# Fitting an antibody to a Tox-PL domain

How does a binder grip a surface where acids, bases, exposed backbone and hydrophobic side chains lie close together? It has to cover the greasy parts while offering partners to the polar groups it takes out of water. This site on a Tox-PL domain-containing protein from Paenibacillus poses that problem.

Target: MHEKNPETIPDQNCTLCTIAGLHIPALTPYQVFEQTGYMDGPPHDSEAISAMLVTMKMSDGSYERFATLEEAERAMLQFGDNQKFCVGYASDQDVGHMVAAQKAMGGMYYYDFQNSTHAQLPTSTGYKFYVWPIYS

Starting antibody Fv: VH: EVKLEESGAELVRPGASVTLSCAASGYTFTDSLMHWVKQPPVGGLEWIGTLHPRVGYTAYNQNFKGRATLTADKSSSTAYMELRSLTSEDSAVYYCTRRDDDEDSEYLSNALKYWGQGTSVTVSS VL: DIQMTQSPSSLSASLGGKVTITCQSSQDNSFMYGWYQHKPGKGPRLLIHYFDRLEPDIPSRFSGSGSGRDYSFSISNLEPEDTATYYCLQRYRALRTFGAGTKLELK

Predicted complex (target, then binder):
């Protein structure tokens, strides 16, 4: 049982949805919950997210943190086309969110697996952006 | 203040094993990857492997796979590297190292900022 | 297999001059984990994290640049204390690879 959020509904959790959607083959958020024991954390809880990704064999847990979306995108664009990422963002006034990202056709594209929609990330000041490259 | 204190110098025979330790303080040991790096007397730095102490994840340089084992003791905040089947080519200084964790930094990368003082291993012929 | 080409393997340069060291990866999707200075009897020292971000206490005469597979590191206004071996570090998936190193000697 996850101590911080024992009654969390996995398909309403942005972290579980994003990890599940990026996994190959695709998983449900419930399957990720079962495999990780649901290590609850908001998108800025980089330790918990790294441990989940390592457990799912999707990453070595390494991430970068950026003060702006522009700097995060510059770093992600250094990768080759089709590279995928987990991207978390949060501020002191916003508990934050997690989305999938992919480099395609020279640009960055974001998908919100929790809400099943393309995402727009904040450009306002005060956000921090956490980027995990996902194994291809 | 982050500190990585490594065990003392080792003089060992060919074919033996050695276990080096790296005692961590000044941060939460389970929160960060620990890396091990070899510096031979001739030649350059070589990454040996990486351990995530919280989940037990390990990854190894192919040159050391099968001969090196990385472990950790969470209760003592200590990382270990066992290196087996030693030859004279294993004579080197061995470092444990980790990235910066400054929460106030504008950017946080996985570059290796904190280094132990190094452990000298001499394999006598 | 990741192969790193760090060039040159050694340099001799004059005080007050400038040197440039390069690293090239054999693989796309490699990521730079910085430039390091190593002096005999001391542990390695991080100078530049990422590929171009100077560490807080490192003089601005050190710099880094690059993109894709090709990265450069420069030291201007060379001082005697800059005699050292310099390394790049790159990551591909879980693998980390140092360049072979560049020995810099001032004369």

All structures and effects on binding here are a prediction model's presumably reasonable guesses, not measurements. H: and L: mark the antibody's heavy and light chains, each numbered sequentially, and unprefixed residues belong to the target. Changes are made to the working design, the best so far.

## H:Asp31→Tyr, H:Leu33→Met, L:Arg93→Lys

In CDR-H1, H:Asp31 sits against Glu47 and H:Leu33 grazes Asp60 and Ser62. In CDR-L3, L:Arg93 touches Tyr135 and hydrogen-bonds to the Ser136 backbone. What follows from replacing all three?

The combination is predicted to be advantageous and becomes the working design. H:Tyr31 rests on Glu47, H:Met33 reaches Asp60, and L:Lys93 keeps only Tyr135. Relief of repulsion between two acids may contribute.

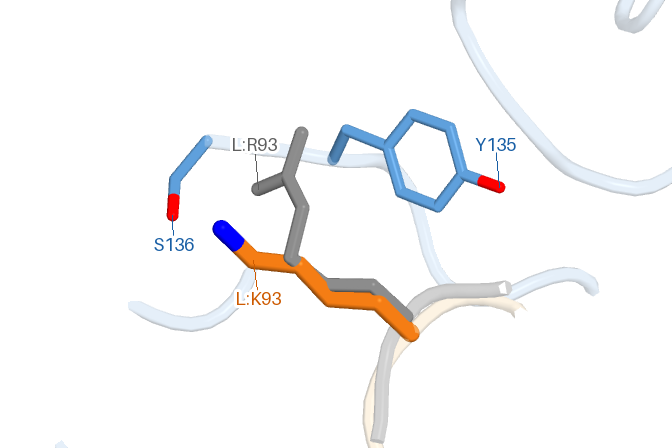
L:Arg93→Lys beside Tyr135 and Ser136, with the old side chain gray, the new orange and target residues blue. The close-ups each come from a single predicted structure, whose polar contacts are dashed; a bond that most other predictions lack is treated as absent in the text.

## H:Glu106→Thr, H:Lys113→Tyr, L:Lys93→Arg

In CDR-H3, H:Glu106 pairs backbones with Ala67, while H:Lys113 has no lasting contact. What if both change and arginine returns beside Tyr135?

The result is predicted to be damaging. L:Arg93 regains the Ser136 bond, but H:Thr106 loses the backbone pairing, perhaps because its branched side chain alters the loop.

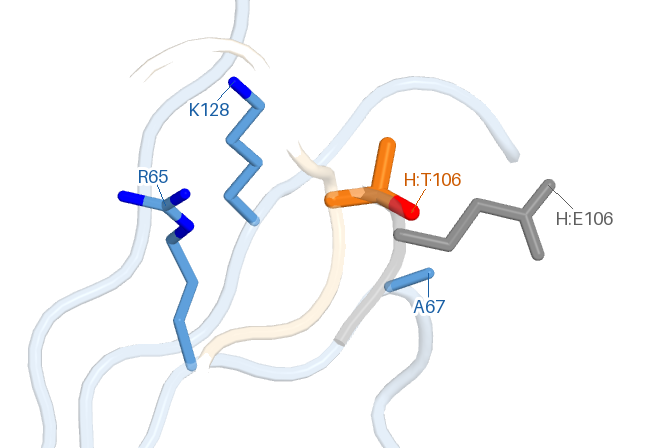
H:Glu106→Thr near Arg65, Ala67 and Lys128.

## H:Tyr31→Phe, H:Ser32→Leu, H:Tyr107→Arg

H:Tyr31 touches Glu47, which H:Ser32 only brushes, and H:Tyr107 in CDR-H3 lies against Phe66 and Glu71. How do a greasier CDR-H1 and a positive charge near Glu71 fare?

They are predicted to be severely damaging, and no reliable binding arrangement emerges. Hydrophobic groups may suit Glu47 poorly, but no contacts are available to confirm this.

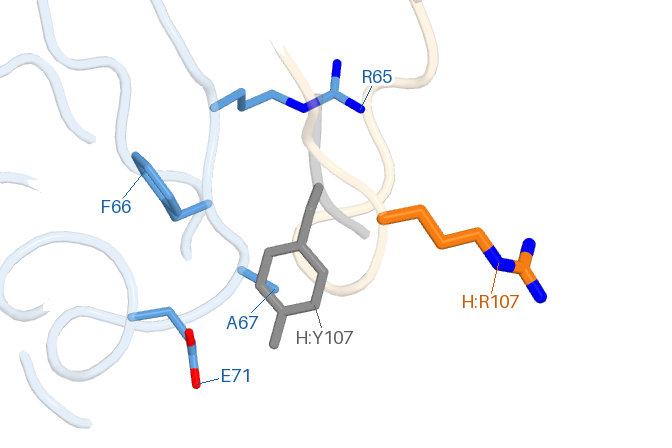
H:Tyr107→Arg laid onto the earlier pose, near Phe66 and Glu71.

## H:Ser32→Ile, H:Arg99→Lys, H:Leu108→Val

H:Ser32 borders Glu47. In CDR-H3, H:Arg99 hydrogen-bonds to Tyr63, while H:Leu108 leans on Tyr63 and pairs backbones with Arg65. Can shorter relatives replace these two while H:Ser32 grows?

Heavy damage is predicted, with the antibody's placement uncertain. Lysine offers fewer hydrogen-bond donors and valine less reach, so the fit around Tyr63 may suffer.

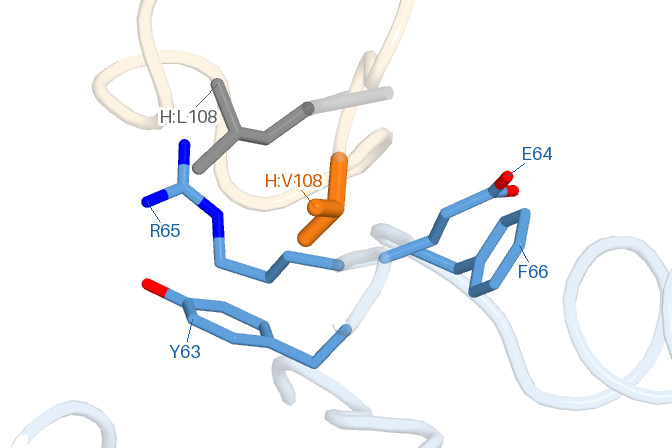
H:Leu108→Val laid onto the earlier pose, near Tyr63 and Arg65.

## H:Asp102→Asn, H:Ser105→Lys, H:Tyr107→Asn

H:Asp102 and H:Ser105 bond to Arg65 through their backbones, and H:Tyr107 covers Phe66 and Glu71. What happens when CDR-H3 becomes less acidic and loses this ring?

The changes are predicted to be tolerated, essentially neutral, and are not kept. H:Lys105 retains its backbone bond, while H:Asn102 only skims Arg65 and H:Glu106 unpairs from Ala67. New hydrogen bonds from H:Asn107 to Glu71 and the Ala67 backbone may compensate.

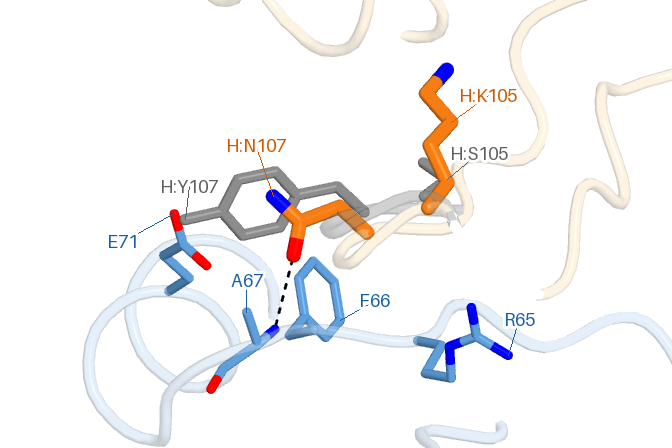
H:Tyr107→Asn and H:Ser105→Lys near Arg65, Ala67 and Glu71.

## H:Val55→Ser, H:Asp102→Tyr, H:Ser105→Arg

H:Val55 in CDR-H2 nestles against Ala51 and Val54 on a target helix. What if it turns polar while H:Asp102 and H:Ser105, both bonded to Arg65, grow bulkier?

This design is predicted to be strongly damaging and has no trustworthy pose. Serine probably covers the hydrophobic patch poorly, though the larger CDR-H3 residues could also interfere.

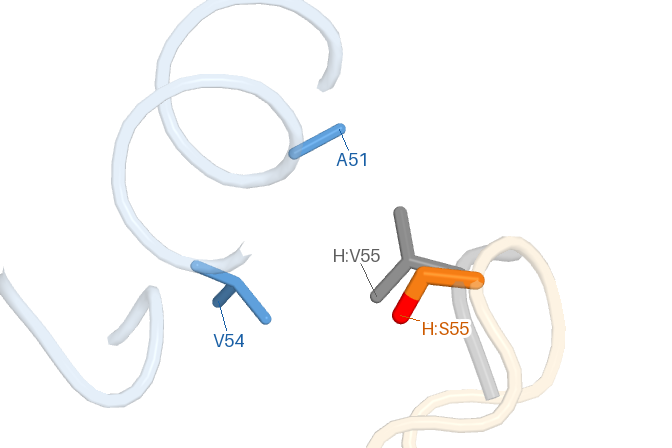
H:Val55→Ser laid onto the earlier pose, beside Ala51 and Val54.

## H:Tyr31→Asp, H:Glu103→Pro, L:Tyr33→Gly

H:Tyr31 meets Glu47, and L:Tyr33 in CDR-L1 grazes Glu64. H:Glu103 in CDR-H3 forms a salt bridge with Arg65 and a backbone bond to Lys128. Can aspartate, glycine and proline take their places?

Together they are predicted to be very damaging, leaving the complex unresolved. Renewed repulsion at Glu47, a missing salt bridge and altered loop shapes are all plausible causes.

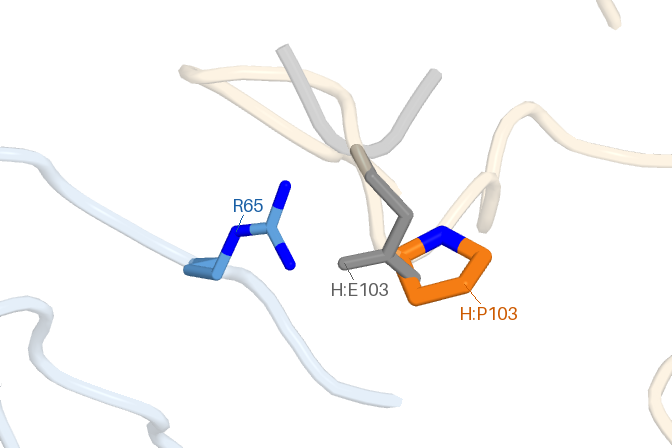
H:Glu103→Pro beside Arg65.

## H:Glu106→Asp, L:Asn29→Asp, L:Lys93→Arg

H:Glu106 pairs with Ala67, L:Asn29 in CDR-L1 bonds to the Gly80 backbone, and L:Lys93 touches Tyr135. Do such small substitutions matter?

They are predicted to be greatly damaging. H:Asp106 and L:Arg93 preserve their contacts, but L:Asp29 loses the Gly80 bond, possibly because aspartate lacks the amide's hydrogen-bond donor. H:Glu103 also releases Lys128.

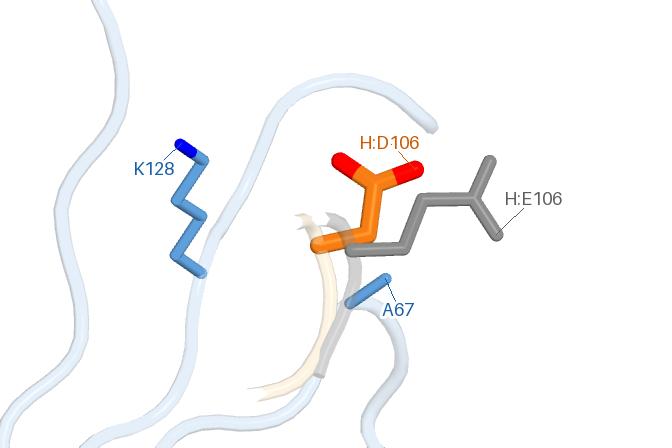
H:Glu106→Asp near Ala67 and Lys128.

## H:Met33→Leu, H:Tyr107→Ser, H:Leu108→Phe

H:Met33 rests on Asp60, H:Tyr107 on Phe66 and Glu71, and H:Leu108 on Tyr63 and Arg65. What if leucine returns to CDR-H1 while the aromatic bulk in CDR-H3 moves one position along?

Severe damage is predicted, without a dependable pose. Phenylalanine may crowd the backbone pairing with Arg65, and serine may be too short to bond as H:Asn107 does.

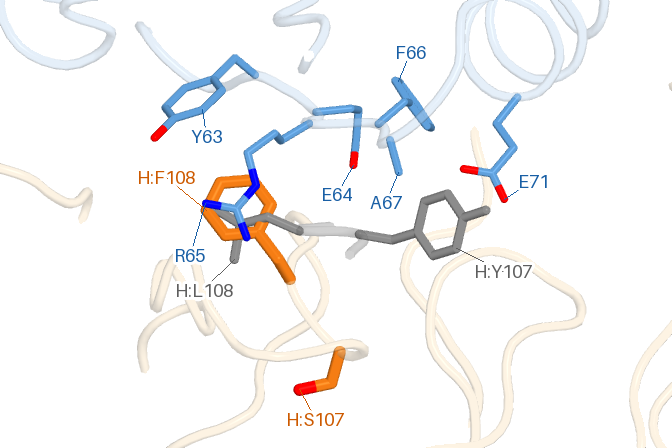
H:Leu108→Phe and H:Tyr107→Ser near Tyr63, Arg65, Phe66 and Glu71.

## L:Tyr33→Asn, L:Asp52→Ser, L:Arg96→Lys

L:Tyr33 brushes Glu64, and L:Asp52 in CDR-L2 forms a salt bridge with Arg74. L:Arg96 in CDR-L3 engages both Asp60 and Ser62. Will other polar residues serve?

The set is predicted to be highly damaging, and its docking is uncertain. Serine cannot balance Arg74's charge, and lysine may struggle to hold two partners as arginine's forked tip does.

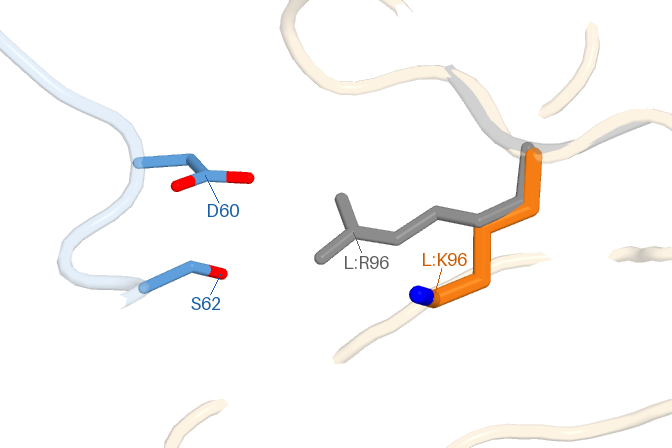
L:Arg96→Lys laid onto the earlier pose, beside Asp60 and Ser62.

## H:Tyr31→Arg, H:Leu108→Ile, L:Asp52→Ser

H:Tyr31 faces Glu47, H:Leu108 touches Tyr63 and Arg65, and L:Asp52 pairs with Arg74. What comes of adding a base, reshaping the leucine and removing an acid?

The trade is predicted to be damaging. H:Arg31 touches Glu47 without forming a salt bridge, H:Ile108 keeps Arg65 but loses Tyr63, and L:Ser52 lets go of Arg74. Either loss could explain the decline.

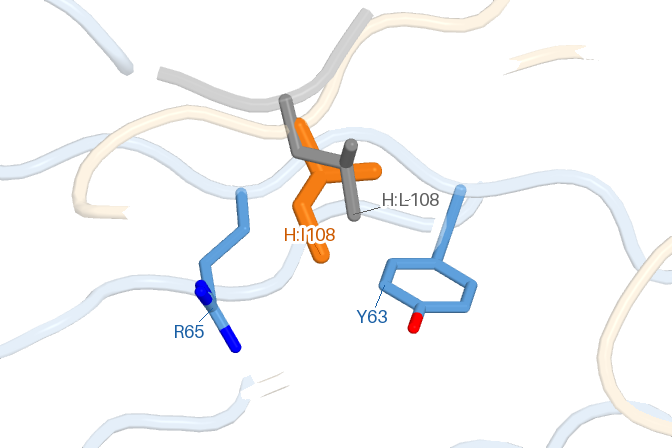
H:Leu108→Ile beside Tyr63 and Arg65.

## H:Pro53→Ile, H:Tyr57→Val, H:Asp101→Tyr

In CDR-H2, H:Tyr57 lies on Val54 and Asp60. Neither nearby H:Pro53 nor H:Asp101 in CDR-H3 consistently touches the target. What do changes largely outside the contact surface achieve?

They are predicted to be strongly advantageous, and this becomes the working design. H:Val57 keeps Val54, while H:Ile53 and H:Tyr101 still lack stable contacts. Elsewhere, H:His52 now meets Val54, H:Met33 meets Ser62, and the H:Ser32 backbone bonds to Glu47. The benefit may come indirectly from resettled loops, and no single change can claim it.

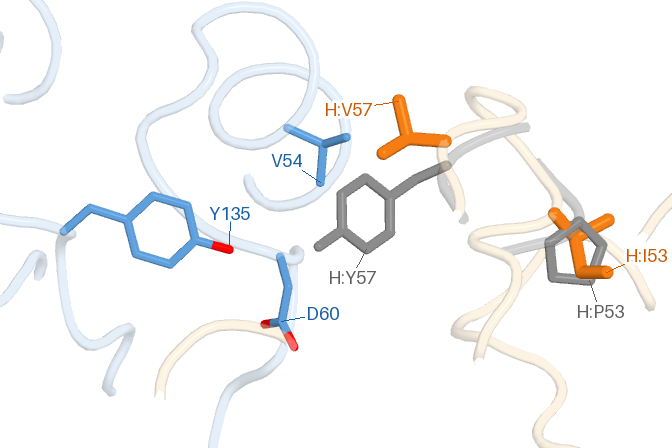
H:Tyr57→Val and H:Pro53→Ile near Val54, Asp60 and Tyr135.

## H:Arg54→Gly, L:Asn29→Asp, L:Ala94→Gly

H:Arg54 in CDR-H2 covers Ala51, and L:Ala94 in CDR-L3 skims Asp60 and Tyr135. L:Asn29 now touches Phe79 and bonds to Gly80 and Gln83. How do two glycines and an acid compare?

They are predicted to be severely damaging. H:Gly54 loses Ala51, and L:Asp29 retains only the Gly80 bond. Both designs with L:Asp29 thin the contacts here, suggesting that the neutral amide fits better.

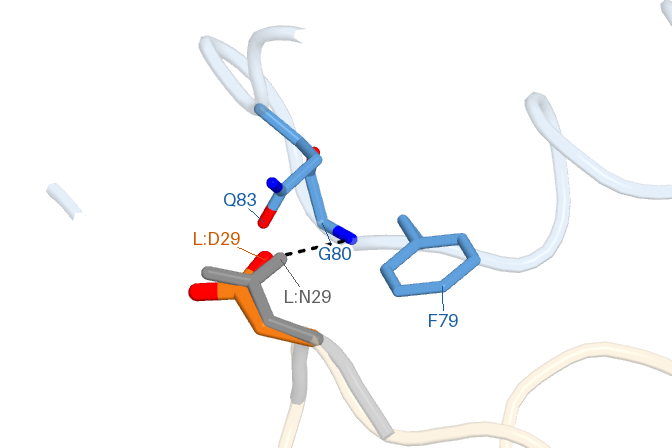
L:Asn29→Asp beside Phe79, Gly80 and Gln83.

## H:Ser109→Thr, L:Tyr33→Phe, L:Arg96→Gly

H:Ser109 in CDR-H3 grazes Glu64, to which L:Tyr33 now hydrogen-bonds, and L:Arg96 holds Asp60 and Ser62. Can the light chain spare these polar groups while H:Ser109 gains a methyl?

The design is predicted to be damaging. H:Thr109 makes only glancing contact, both altered light-chain residues disengage, and L:Arg91 loses its salt bridge with Asp60. Leaving target acids with fewer partners is the likely cost.

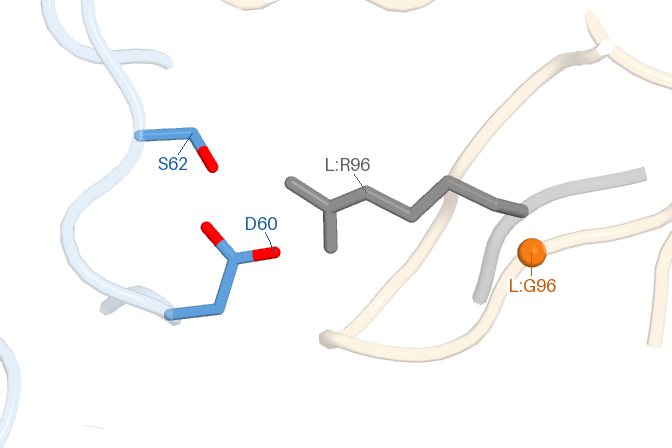
L:Arg96→Gly beside Asp60 and Ser62.

## H:Glu106→Lys, H:Tyr107→Lys, L:Arg53→Gly

H:Glu106 pairs with Ala67, and H:Tyr107 spans Phe66, Ala67 and Glu71. L:Arg53 in CDR-L2 bridges to Glu71 but sits near the like-charged Arg74. What does moving positive charge into CDR-H3 do?

The predicted effect is very damaging. H:Lys106 shifts to Arg65 and Asp94, H:Lys107 merely brushes Arg65, and the Glu71 bridge disappears. These losses probably outweigh any relief near Arg74.

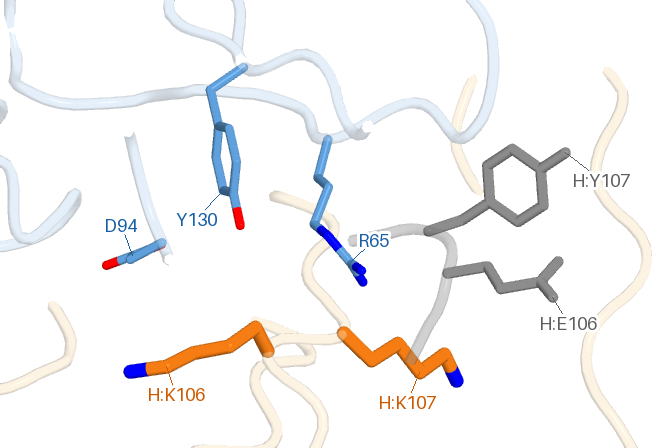
H:Glu106→Lys and H:Tyr107→Lys near Arg65, Asp94 and Tyr130, with the old binder laid onto the new pose.

## H:Arg99→Phe, H:Leu108→Glu, H:Asn110→Trp

Within CDR-H3, H:Arg99 engages Glu47 and Tyr63, H:Leu108 lies along Tyr63 and Arg65, and H:Asn110 bonds to Glu64 and the Tyr63 backbone. Could two rings and an acid do their work?

This combination is predicted to be heavily damaging, with no credible placement on the target. The rings presumably cannot reproduce the polar network, and glutamate puts charge where leucine offers a hydrophobic surface.

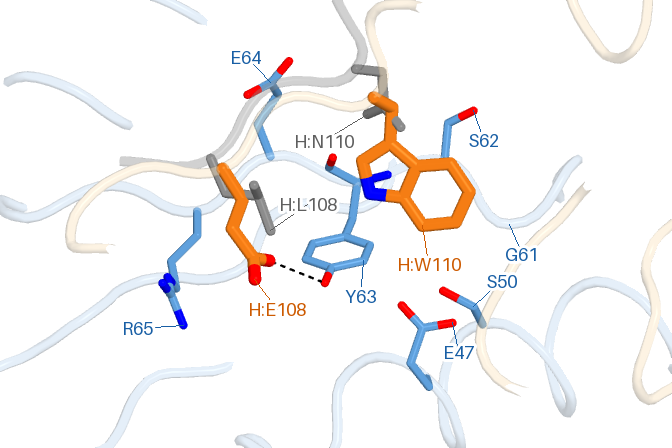
H:Asn110→Trp and H:Leu108→Glu near Ser62, Tyr63, Glu64 and Arg65.

## What this target wants

The best design combines H:Asp31→Tyr, H:Leu33→Met and L:Arg93→Lys with H:Pro53→Ile, H:Tyr57→Val and H:Asp101→Tyr. It is predicted to be far better than the start, with a confidently modelled interface.

Final design: VH: EVKLEESGAELVRPGASVTLSCAASGYTFTYSMMHWVKQPPVGGLEWIGTLHIRVGVTAYNQNFKGRATLTADKSSSTAYMELRSLTSEDSAVYYCTRRDYDEDSEYLSNALKYWGQGTSVTVSS VL: DIQMTQSPSSLSASLGGKVTITCQSSQDNSFMYGWYQHKPGKGPRLLIHYFDRLEPDIPSRFSGSGSGRDYSFSISNLEPEDTATYYCLQRYKALRTFGAGTKLELK

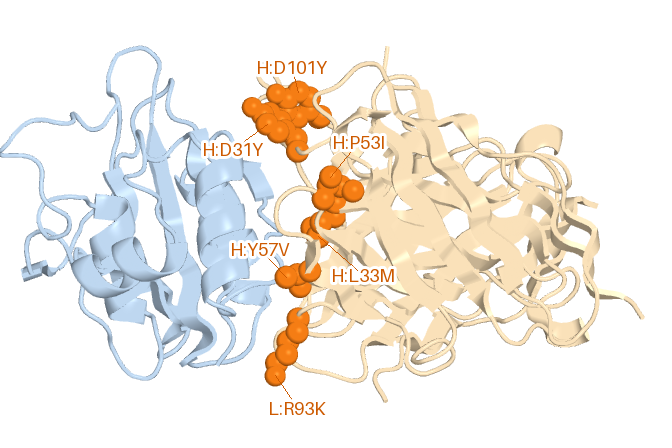
The final complex, with the target pale blue, the binder pale orange and side chains that differ from the start as orange spheres.

Because every change comes with others, preferences at single positions remain inferences. The predictions favor a CDR-H3 that pairs backbones with Arg65 and Ala67 through H:Leu108 and H:Glu106, with H:Arg99 and H:Asn110 supplying hydrogen bonds around Tyr63. Beside Glu71, H:Tyr107 fits and asparagine appears acceptable.

Around that core, they favor hydrophobic H:Val55 and H:Val57 against Val54, neutral H:Tyr31 beside Glu47, and the amide of L:Asn29 near Gly80. They also favor opposite charges facing each other: L:Arg96 with Asp60, L:Asp52 with Arg74, and L:Arg53 with Glu71. They disfavor designs that remove those charges, reshape H:Leu108, make H:Tyr107 basic, or put acids in place of H:Tyr31 or L:Asn29.